Engineer: The target is basic phospholipase A2 10, from a family of enzymes that cleave phospholipids, and the binder is an antibody Fv.

The target sequence: SLLQFNKMIKFETRKSGVPFYAAYGCYCGWGGRRPKDPTDRCCFVHDCCYGKLTKCNTKWDIYSYSLKSGYITCGKGTWCKEQICECDRVAAECLRRSLNTYKNEYMFYPDSRCRGPPEYTC

The starting design: VH: QVQLVQSGAEVKKPGASVKVSCKASGYTFTDYFINWMRQAPGQGLEWMGWINPDDGKTTYADKFQGRVTFTLDTSISTAYMELSRLRSDDTAVYYCAREVEDLGVVAAYWGQGTLVTVSS VL: DVVMTQSPLSLPVTLGQPASISCRSSQSLLLSKFGNALHWYLQKPGQSPQLLIYLVIIRASGVPDRFSGSGSGTDFTLKISRVEAEDVGVYYCMQSVNGRGTFGQGTKLEIK

A model of the two together, with the target as the first chain:
């Protein structure tokens, strides 16, 4: 679920998804023409990952996972639960690798600056 | 069990300052935001701001900007709220509360409240 | 600033009957990846506030399933399917869309 994703982000980055990533750049928010930076690109890839799971309830399905021993581990479950967890885990790890370029000025980035048709497809 | 225990009631004169403490237990203090709220007698809840104990970063509601300061003593898992230049309309119960689900402002674990009375 | 408006402000209810509280925000509370940043609290007489529901629909730990939330964007509703005596108190909605909090004015629920 989105709550579990929020916790994974906090675990990896020490920044909770809300407020630090929920409106960050273009793709952590509502999408746009292209990702603003590496952090925003993590969100783009995450959107793509969810987009492949068309038969799954990606936002609200509750999966099994663990944050022990410094790592995110996805647990057993239905195919949807396991795939959603994998999308979230990969995104959280991507956000961690991108922390060195995180910009506070992008944290509440206006949708008006993301206008235009997407330049990239999944 | 997550528990937040606040300092006792205070009586202050206008123009003074008050510092309310909030001692946390039952969890890793640096992992979660501490929010501060207040409630004037017979009135609704009012959010004052939060502090992130991991890095000390704060956000204050505009109404309190310039008069409120949040601080920490991580060695004793304690958060503090100091409100300066007190006025009679600052009379209220002040609450600290820990966030839930890493949602920042969303608080599930509340202290017992600290009554601050400002009177001449 | 996000303004939160509750209605009604006073809600007398007969035990066992349903109750409904409305909350409206001055701007959308929808976060694209994290749902609507709208939460409900109950303050029982003489007690600290307690979280009832967060992100519109998620009941906090220990909250009975007779409490449910709904809504999206700017309009939200808290429902109690069958009011019990222990439900007496003041209900607050609260937004967190911009990393800052704003409470509604409160709705006082009383038994008739």
């Amino acid at each position: 679920s989105l709550l579990q994703f929020n916790k994974m982000i906090k675990f990896e980055t020490r920044k909770s998804g809300v407020p630090f990533y929920a409106a960050y750049g273009c793709y952590c928010g509502w999408g746009g023409r292209r990702p603003k930076d590496p952090t925003d690109r993590c969100c783009f890839v995450h959107d793509c990952c969810y987009g492949k799971l068309t038969k799954c309830n990606t936002k609200w399905d509750i999966y099994s996972y663990s944050l022990k021993s410094g790592y995110i581990t996805c647990g057993k479950g239905t195919w949807c639960k396991e795939q959603i967890c994998e999308c979230d885990r990969v995104a959280a790890e991507c956000l961690r690798r991108s922390l060195n370029t995180y910009k506070n000025e992008y944290m509440f980035y206006p949708d008006s600056r993301c206008r235009g048709p997407p330049e990239y497809t999944c | 069990q997550v528990q937040l225990v606040q300092s006792g009631a205070e009586v202050k004169k206008p123009g003074a300052s008050v510092k309310v403490s909030c001692k946390a237990s039952g969890y890793t203090f640096t992992d979660y935001f501490i929010n501060w709220m207040r409630q004037a007698p017979g009135q609704g809840l009012e959010w004052m701001g939060w502090i992130n104990p991991d890095d000390g970063k704060t956000t204050y509601a505009d109404k309190f900007q310039g008069r409120v300061t949040f601080t920490l003593d991580t060695s004793i898992s304690t958060a503090y709220m100091e409100l300066s230049r007190l006025r009679s309309d600052d009379t209220a119960v002040y609450y600290c509360a820990r966030e839930v689900e890493d949602l920042g402002v969303v608080a599930a674990y509340w202290g017992q409240g600290t009554l601050v009375t400002v009177s001449s | 600033d996000v303004v939160m408006t509750q209605s009604p402000l006073s809600l007398p209810v007969t035990l066992g009957q349903p109750a409904s509280i409305s909350c409206r925000s001055s701007q959308s509370l929808l976060l694209s990846k994290f749902g609507n940043a709208l939460h409900w609290y109950l303050q029982k007489p003489g007690q600290s506030p307690q979280l009832l529901i967060y992100l519109v629909i998620i009941r906090a730990s220990g909250v009975p399933d007779r409490f449910s939330g709904s809504g999206s964007g700017t309009d939200f509703t808290l429902k109690i399917s069958r009011v019990e005596a222990e439900d007496v108190g003041v209900y607050y909605c609260m937004q967190s869309v911009n990393g800052r909090g704003t409470f509604g004015q409160g709705t006082k629920l009383e038994i008739k």

What is the site like?

Analyst: Numbering sequentially along each chain, with no antibody scheme, the target offers hydrophobic residues such as L3, V18, F20, W30 and W60, a basic patch of K7, K10 and R14, and the acidic D47. Every structure here is predicted, and every verdict on binding is computed from those structures rather than measured.

Engineer: Does heavy E101T favour binding or disfavour it?

Analyst: It disfavours predicted binding, so the starting design remains the running best. Heavy E101, in CDR-H3, lies against target L3 and K7, salt-bridges K7 and makes a backbone hydrogen bond to N6. The threonine variant has no reliable placement, perhaps because a short, neutral side chain cannot replace that charge pair.

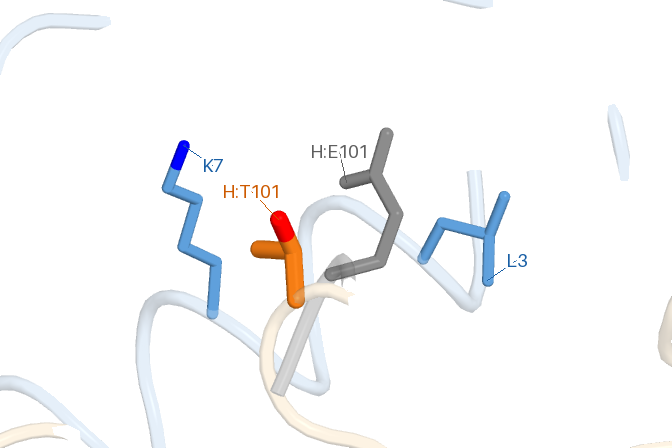
Heavy E101T is shown beside target L3 and K7, with the old side chain gray, the new one orange and target residues blue. Throughout, dashed lines are the polar contacts of just the one model drawn; a bond that most other predictions lack is treated as absent in the text.

Engineer: Suppose I say heavy K57M would impair recognition of the target. True?

Analyst: Not true; predicted recognition improves, and this becomes the running best. In CDR-H2, the lysine only grazes target N104, whereas methionine rests on target M107. Heavy F33 also gains contact with target P19, and heavy D102 with target S16. A flexible, nonpolar side chain plausibly suits this edge better than a positive charge.

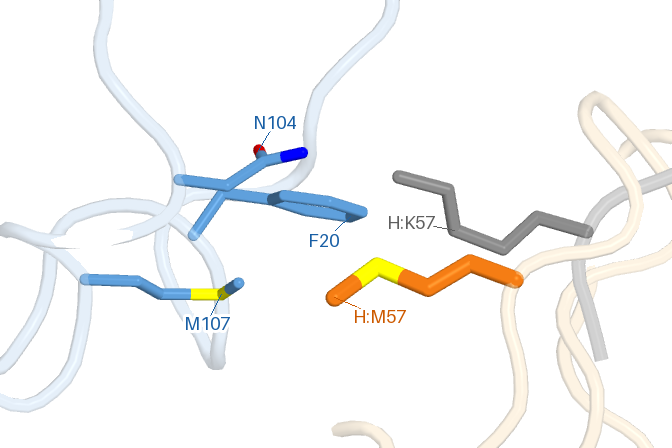
Heavy K57M is shown with target F20, N104 and M107.

Engineer: Does light I57W do anything to binding at all?

Analyst: Not really, it is predicted to be neutral, and isoleucine stays. Either side chain at this CDR-L2 position leans on target W60, so the larger ring finds no new partner.

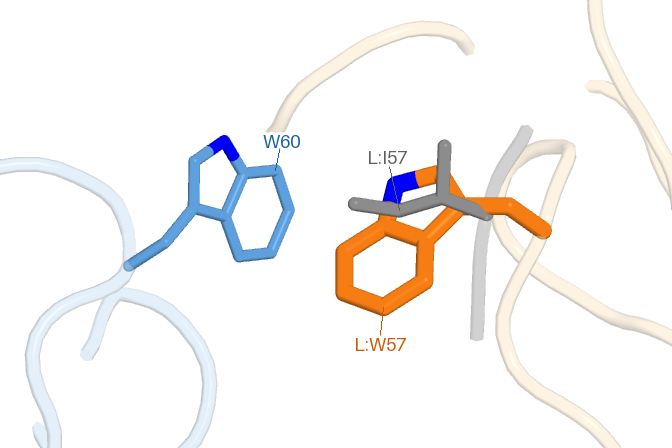
Light I57W is shown beside target W60.

Engineer: With heavy G104L, does the binder become less sticky toward the target?

Analyst: Yes, far less sticky in the prediction. This CDR-H3 glycine just brushes target V18 and P19, and with leucine the complex cannot be placed with confidence. The loop may lack room for a side chain, or need glycine's backbone freedom.

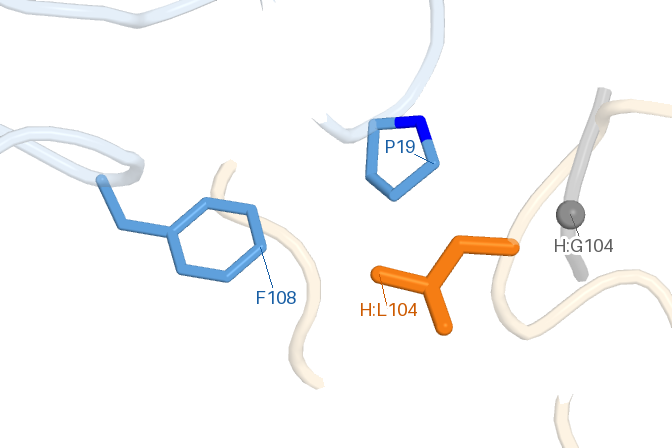
Heavy G104L is shown with target P19 and F108.

Engineer: Is binding favoured or disfavoured by light L30W?

Analyst: Disfavoured, as modelled. The CDR-L1 leucine sits against target W30, while the tryptophan meets target K59 instead. Despite some gains elsewhere, light S32 loses its contact with target W30, and light F34 with target F5. The bulky ring seems to unsettle the loop's packing.

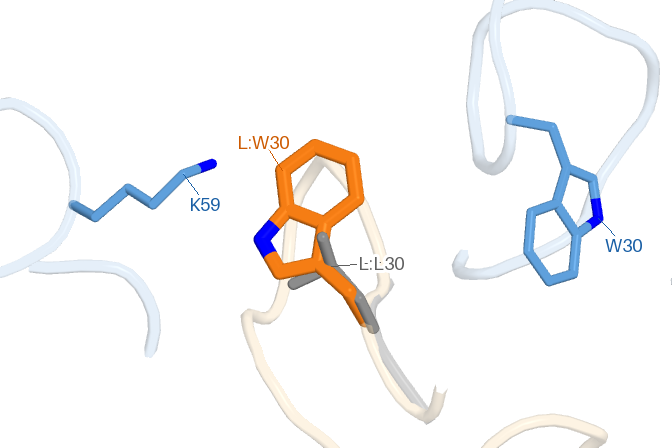
Light L30W is shown with target W30 and K59.

Engineer: Light K33Y would impair recognition: true or not?

Analyst: True, predicted recognition is impaired. This CDR-L1 lysine lies against target C28 and C43, hydrogen-bonds to H46 and the C43 backbone, and salt-bridges D47. Tyrosine contacts target L2, C28 and H46 and hydrogen-bonds to H46 and D47, but those bonds probably cannot replace the charge. Light I57 and I58 also lose target W60.

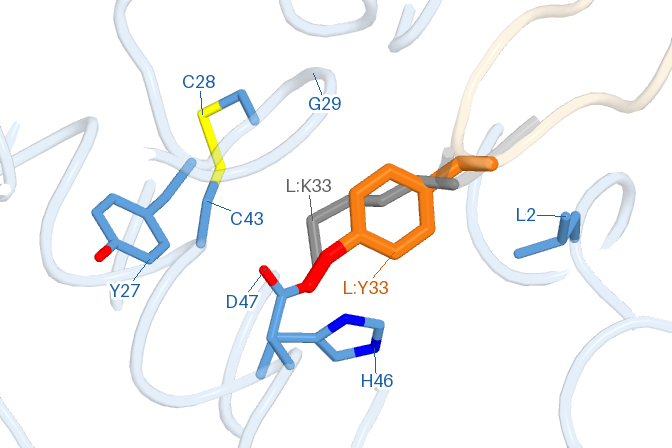
Light K33Y is shown among target L2, C28, C43, H46 and D47.

Engineer: Does light Y54F have any effect on binding?

Analyst: Hardly any is predicted, so tyrosine stays. This framework position touches target L3 with either ring, which suggests the hydroxyl contributes little.

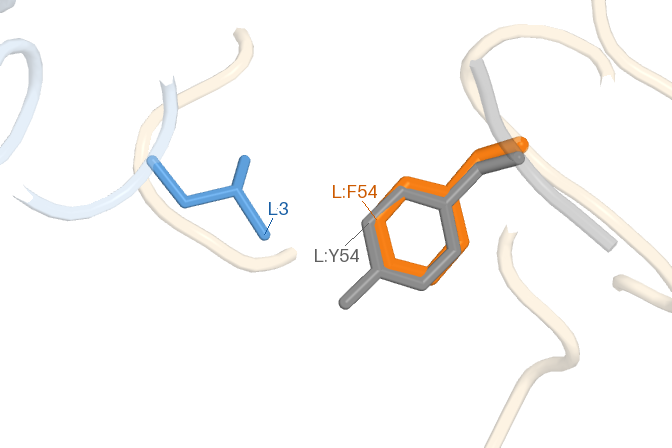
Light Y54F is shown beside target L3.

Engineer: Is the light G35K variant any less sticky?

Analyst: Yes, it is expected to be much less sticky. The CDR-L1 glycine only skims target L2, and the lysine variant yields no trustworthy arrangement. Crowding or backbone strain could be responsible, but there are no dependable new contacts to check.

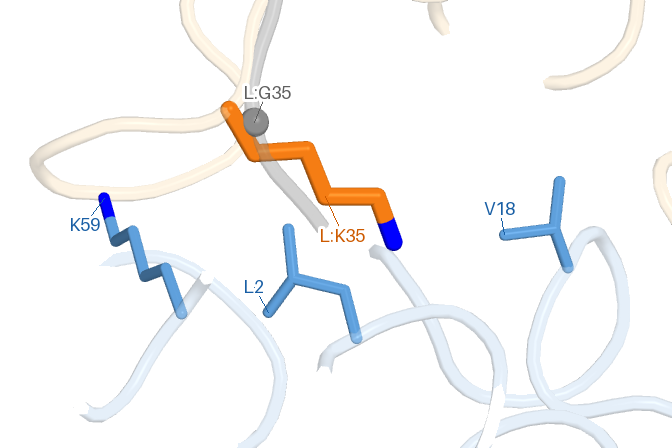
Light G35K is laid onto the earlier design's pose, with target L2, V18 and K59.

Engineer: Does heavy D31W favour binding or disfavour it?

Analyst: It strongly disfavours predicted binding. Both residues at this CDR-H1 position make a backbone hydrogen bond to target K10, and tryptophan adds packing against K10 and R14, so the contacts alone do not explain the drop. Losing a negative charge beside the basic patch is a likely cause.

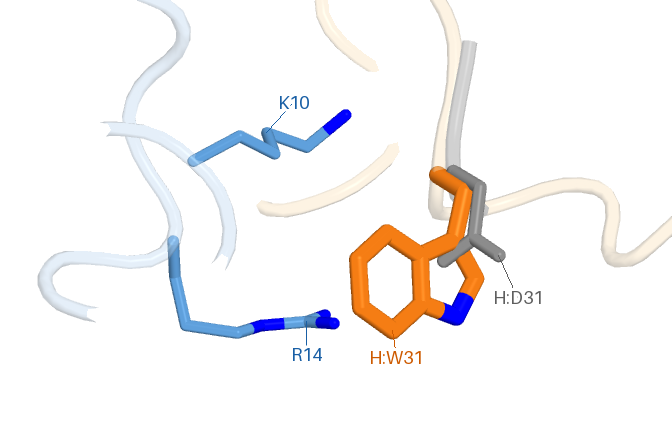
Heavy D31W is shown with target K10 and R14.

Engineer: Suppose I say light S32K would impair recognition. True?

Analyst: Not true; computed recognition improves, and the change joins heavy K57M in the running best. Like serine, this CDR-L1 lysine hydrogen-bonds to the target G29 backbone and lies along G29 and W30, but it adds a salt bridge to D47. That charge pair apparently outweighs the packing lost between heavy D102 and target S16.

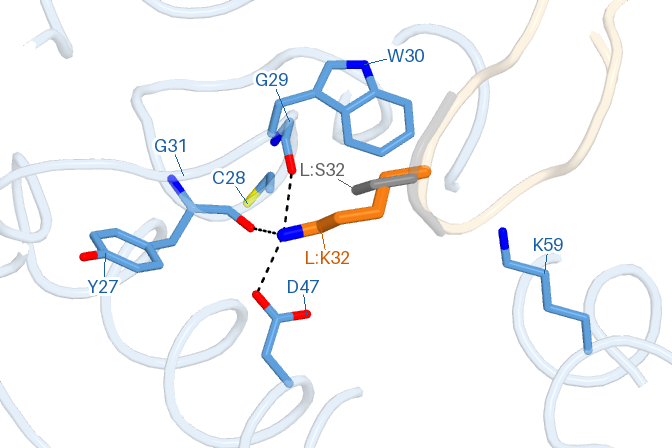
Light S32K is shown with target residues including G29, W30 and D47.

Engineer: Does heavy L103F do anything to binding?

Analyst: Yes, it weakens it in the prediction. The CDR-H3 leucine nestles against target L3 and V18. Phenylalanine keeps both and adds target N6, but despite further gains, heavy D54 loses its salt bridge to target R14. The ring may shift how the heavy chain sits.

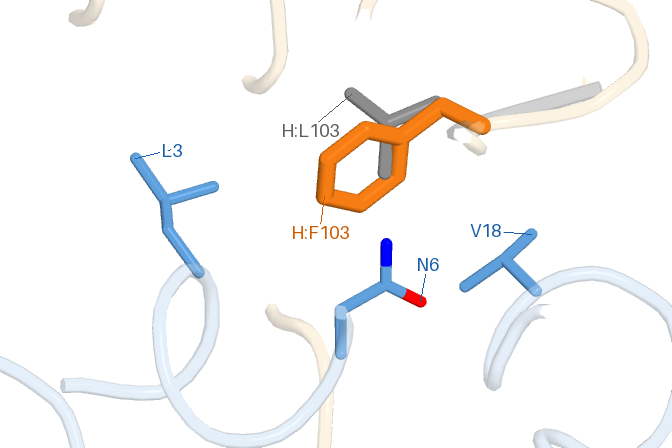
Heavy L103F is shown with target L3, N6 and V18.

Engineer: With heavy M57Y, does the binder become less sticky?

Analyst: Yes, less sticky as modelled, so methionine stays. Tyrosine keeps this CDR-H2 position's contact with target M107 and adds N104, which leaves the decline unexplained. A pliable, nonpolar chain may simply fit better than a rigid ring.

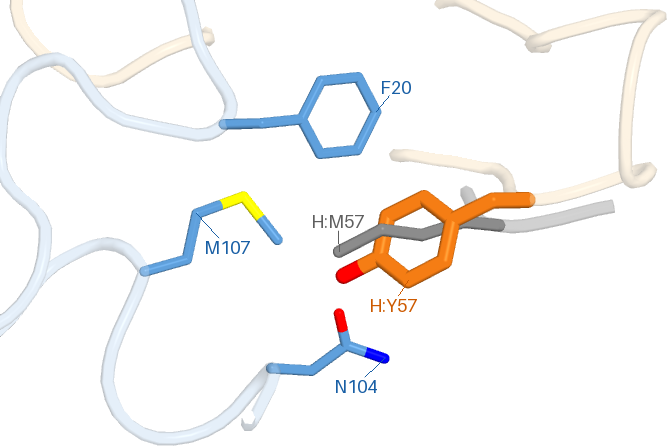
Heavy M57Y is shown with target F20, N104 and M107.

Engineer: Is binding favoured or disfavoured by heavy L103S?

Analyst: Heavily disfavoured, by prediction. Leucine's packing against target L3 and V18 gives way to faint contact with N6 and V18. New contacts appear elsewhere, but heavy E101 loses its bonds to target N6 and K7, and heavy D54 its salt bridge to target R14. Taken with phenylalanine, this suggests the position needs a hydrophobic side chain of about leucine's size.

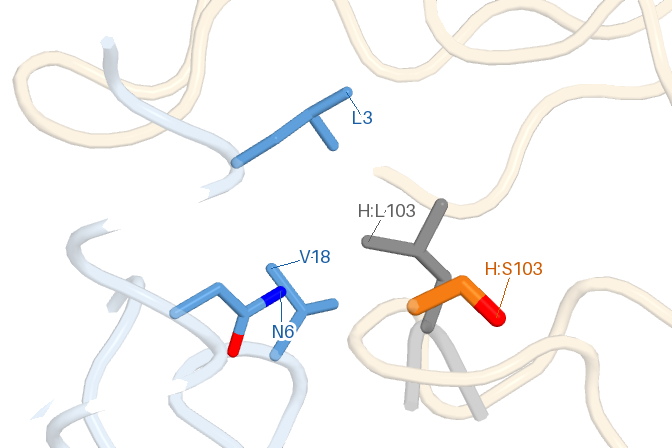
Heavy L103S is shown with target L3, N6 and V18.

Engineer: Light F34T would impair recognition: true or not?

Analyst: True, and the predicted loss is large. From CDR-L1, the phenylalanine reaches target F5, N6, G17, V18 and A22. Threonine merely grazes target L2, V18, A22 and W60, and light K32 stops packing against target G29 and W30. The small, polar side chain probably leaves a largely hydrophobic pocket unfilled.

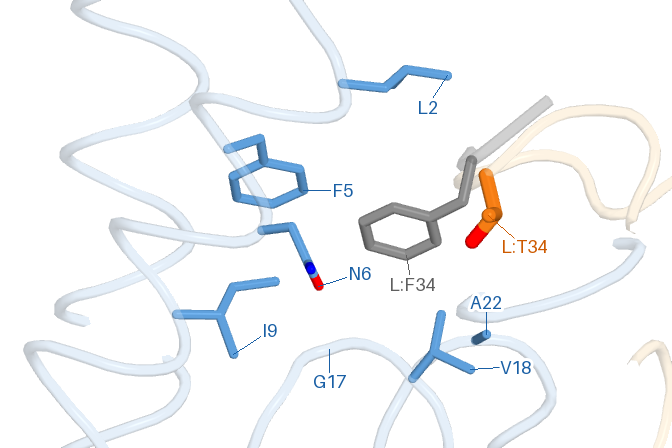
Light F34T is shown among target F5, N6, G17, V18 and A22.

Engineer: Does heavy D102G affect binding at all?

Analyst: Yes, it greatly weakens computed binding. This CDR-H3 aspartate salt-bridges target K7 and K10, with backbone hydrogen bonds to N6 and S16. Glycine keeps the N6 bond and adds one to the V18 backbone, but cannot pair with either lysine. Heavy E101 also loses its salt bridge and heavy L103 its packing, so the aspartate may hold the whole loop in position.

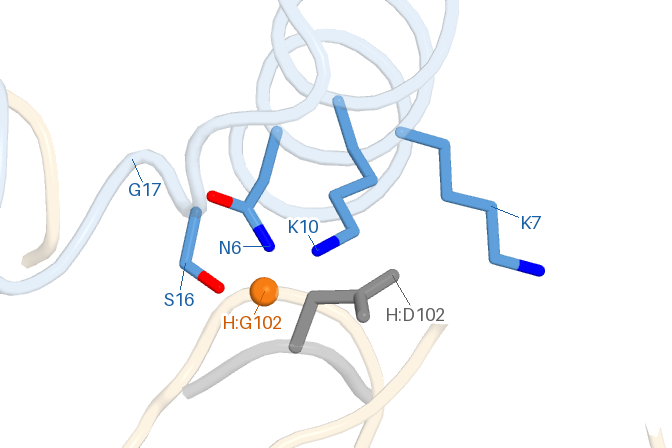
Heavy D102G is shown with target N6, K7, K10, S16 and G17.

Engineer: Is the light A37L variant any less sticky?

Analyst: No, it is predicted to be stickier, and it becomes the running best. The CDR-L1 alanine has no consistent target contact, and leucine only just reaches target V18. Light L31 gains target W30, while light L30 loses it and light K32 stops packing against target G29 and W30. These contacts give no clear explanation, though leucine may brace the loop in a better shape.

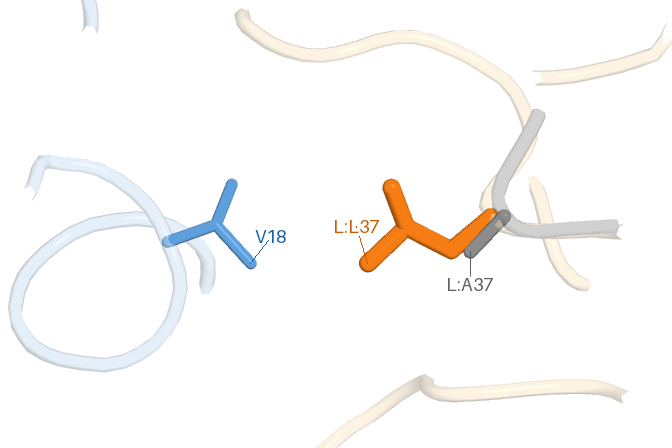
Light A37L is shown beside target V18.

Engineer: Does light G35M favour binding or disfavour it?

Analyst: It sharply disfavours modelled binding. Glycine lightly touches target L2 and K59, while methionine presses against L2 and W60. However, light K33 loses its packing and hydrogen bond with target C43, and light L31 loses target W30. As with lysine here, a long side chain seems to disturb CDR-L1.

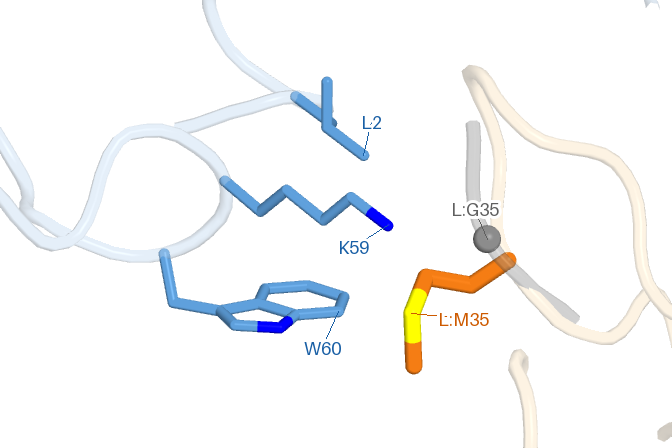
Light G35M is shown with target L2, K59 and W60.

Engineer: Which design is best overall?

Analyst: The one with heavy K57M and light S32K/A37L. Its predicted binding is far better than the starting design's, and its interface is modelled with confidence.

Its sequence: VH: QVQLVQSGAEVKKPGASVKVSCKASGYTFTDYFINWMRQAPGQGLEWMGWINPDDGMTTYADKFQGRVTFTLDTSISTAYMELSRLRSDDTAVYYCAREVEDLGVVAAYWGQGTLVTVSS VL: DVVMTQSPLSLPVTLGQPASISCRSSQSLLLKKFGNLLHWYLQKPGQSPQLLIYLVIIRASGVPDRFSGSGSGTDFTLKISRVEAEDVGVYYCMQSVNGRGTFGQGTKLEIK

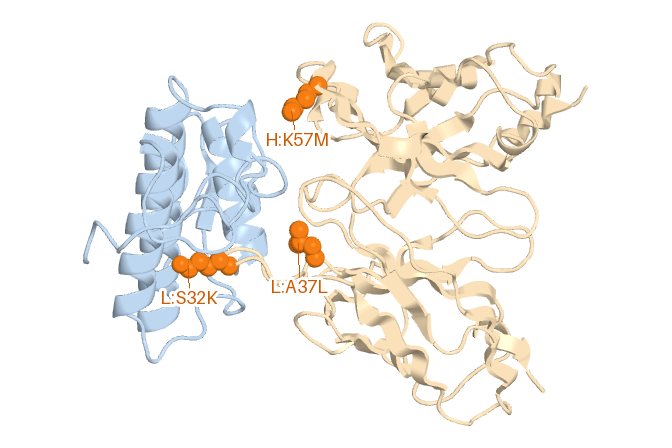
The whole final complex is shown with the target pale blue, the binder pale orange and the side chains that differ from the start as orange spheres.

Engineer: What does this target want from a binder?

Analyst: The predictions favour matched charges around a hydrophobic centre, carried mainly by CDR-H3 and CDR-L1. Acidic heavy D31, D54, E101 and D102 face target K7, K10 and R14, while lysines at light 32 and 33 pair with target D47. Between them, light 34 does best with its aromatic ring against target F5, V18 and A22, and heavy 103 with leucine against target L3 and V18. Around that core, the predictions prefer methionine at heavy 57 and leucine at light 37, and tolerate phenylalanine at light 54 or tryptophan at light 57.

They argue against removing the paired charges, putting small polar residues at light 34 or heavy 103, and replacing the glycines at heavy 104 and light 35 with large side chains. Aromatic rings also fare worse at heavy 31, 57 and 103 and light 30 and 33, even where they touch more of the target.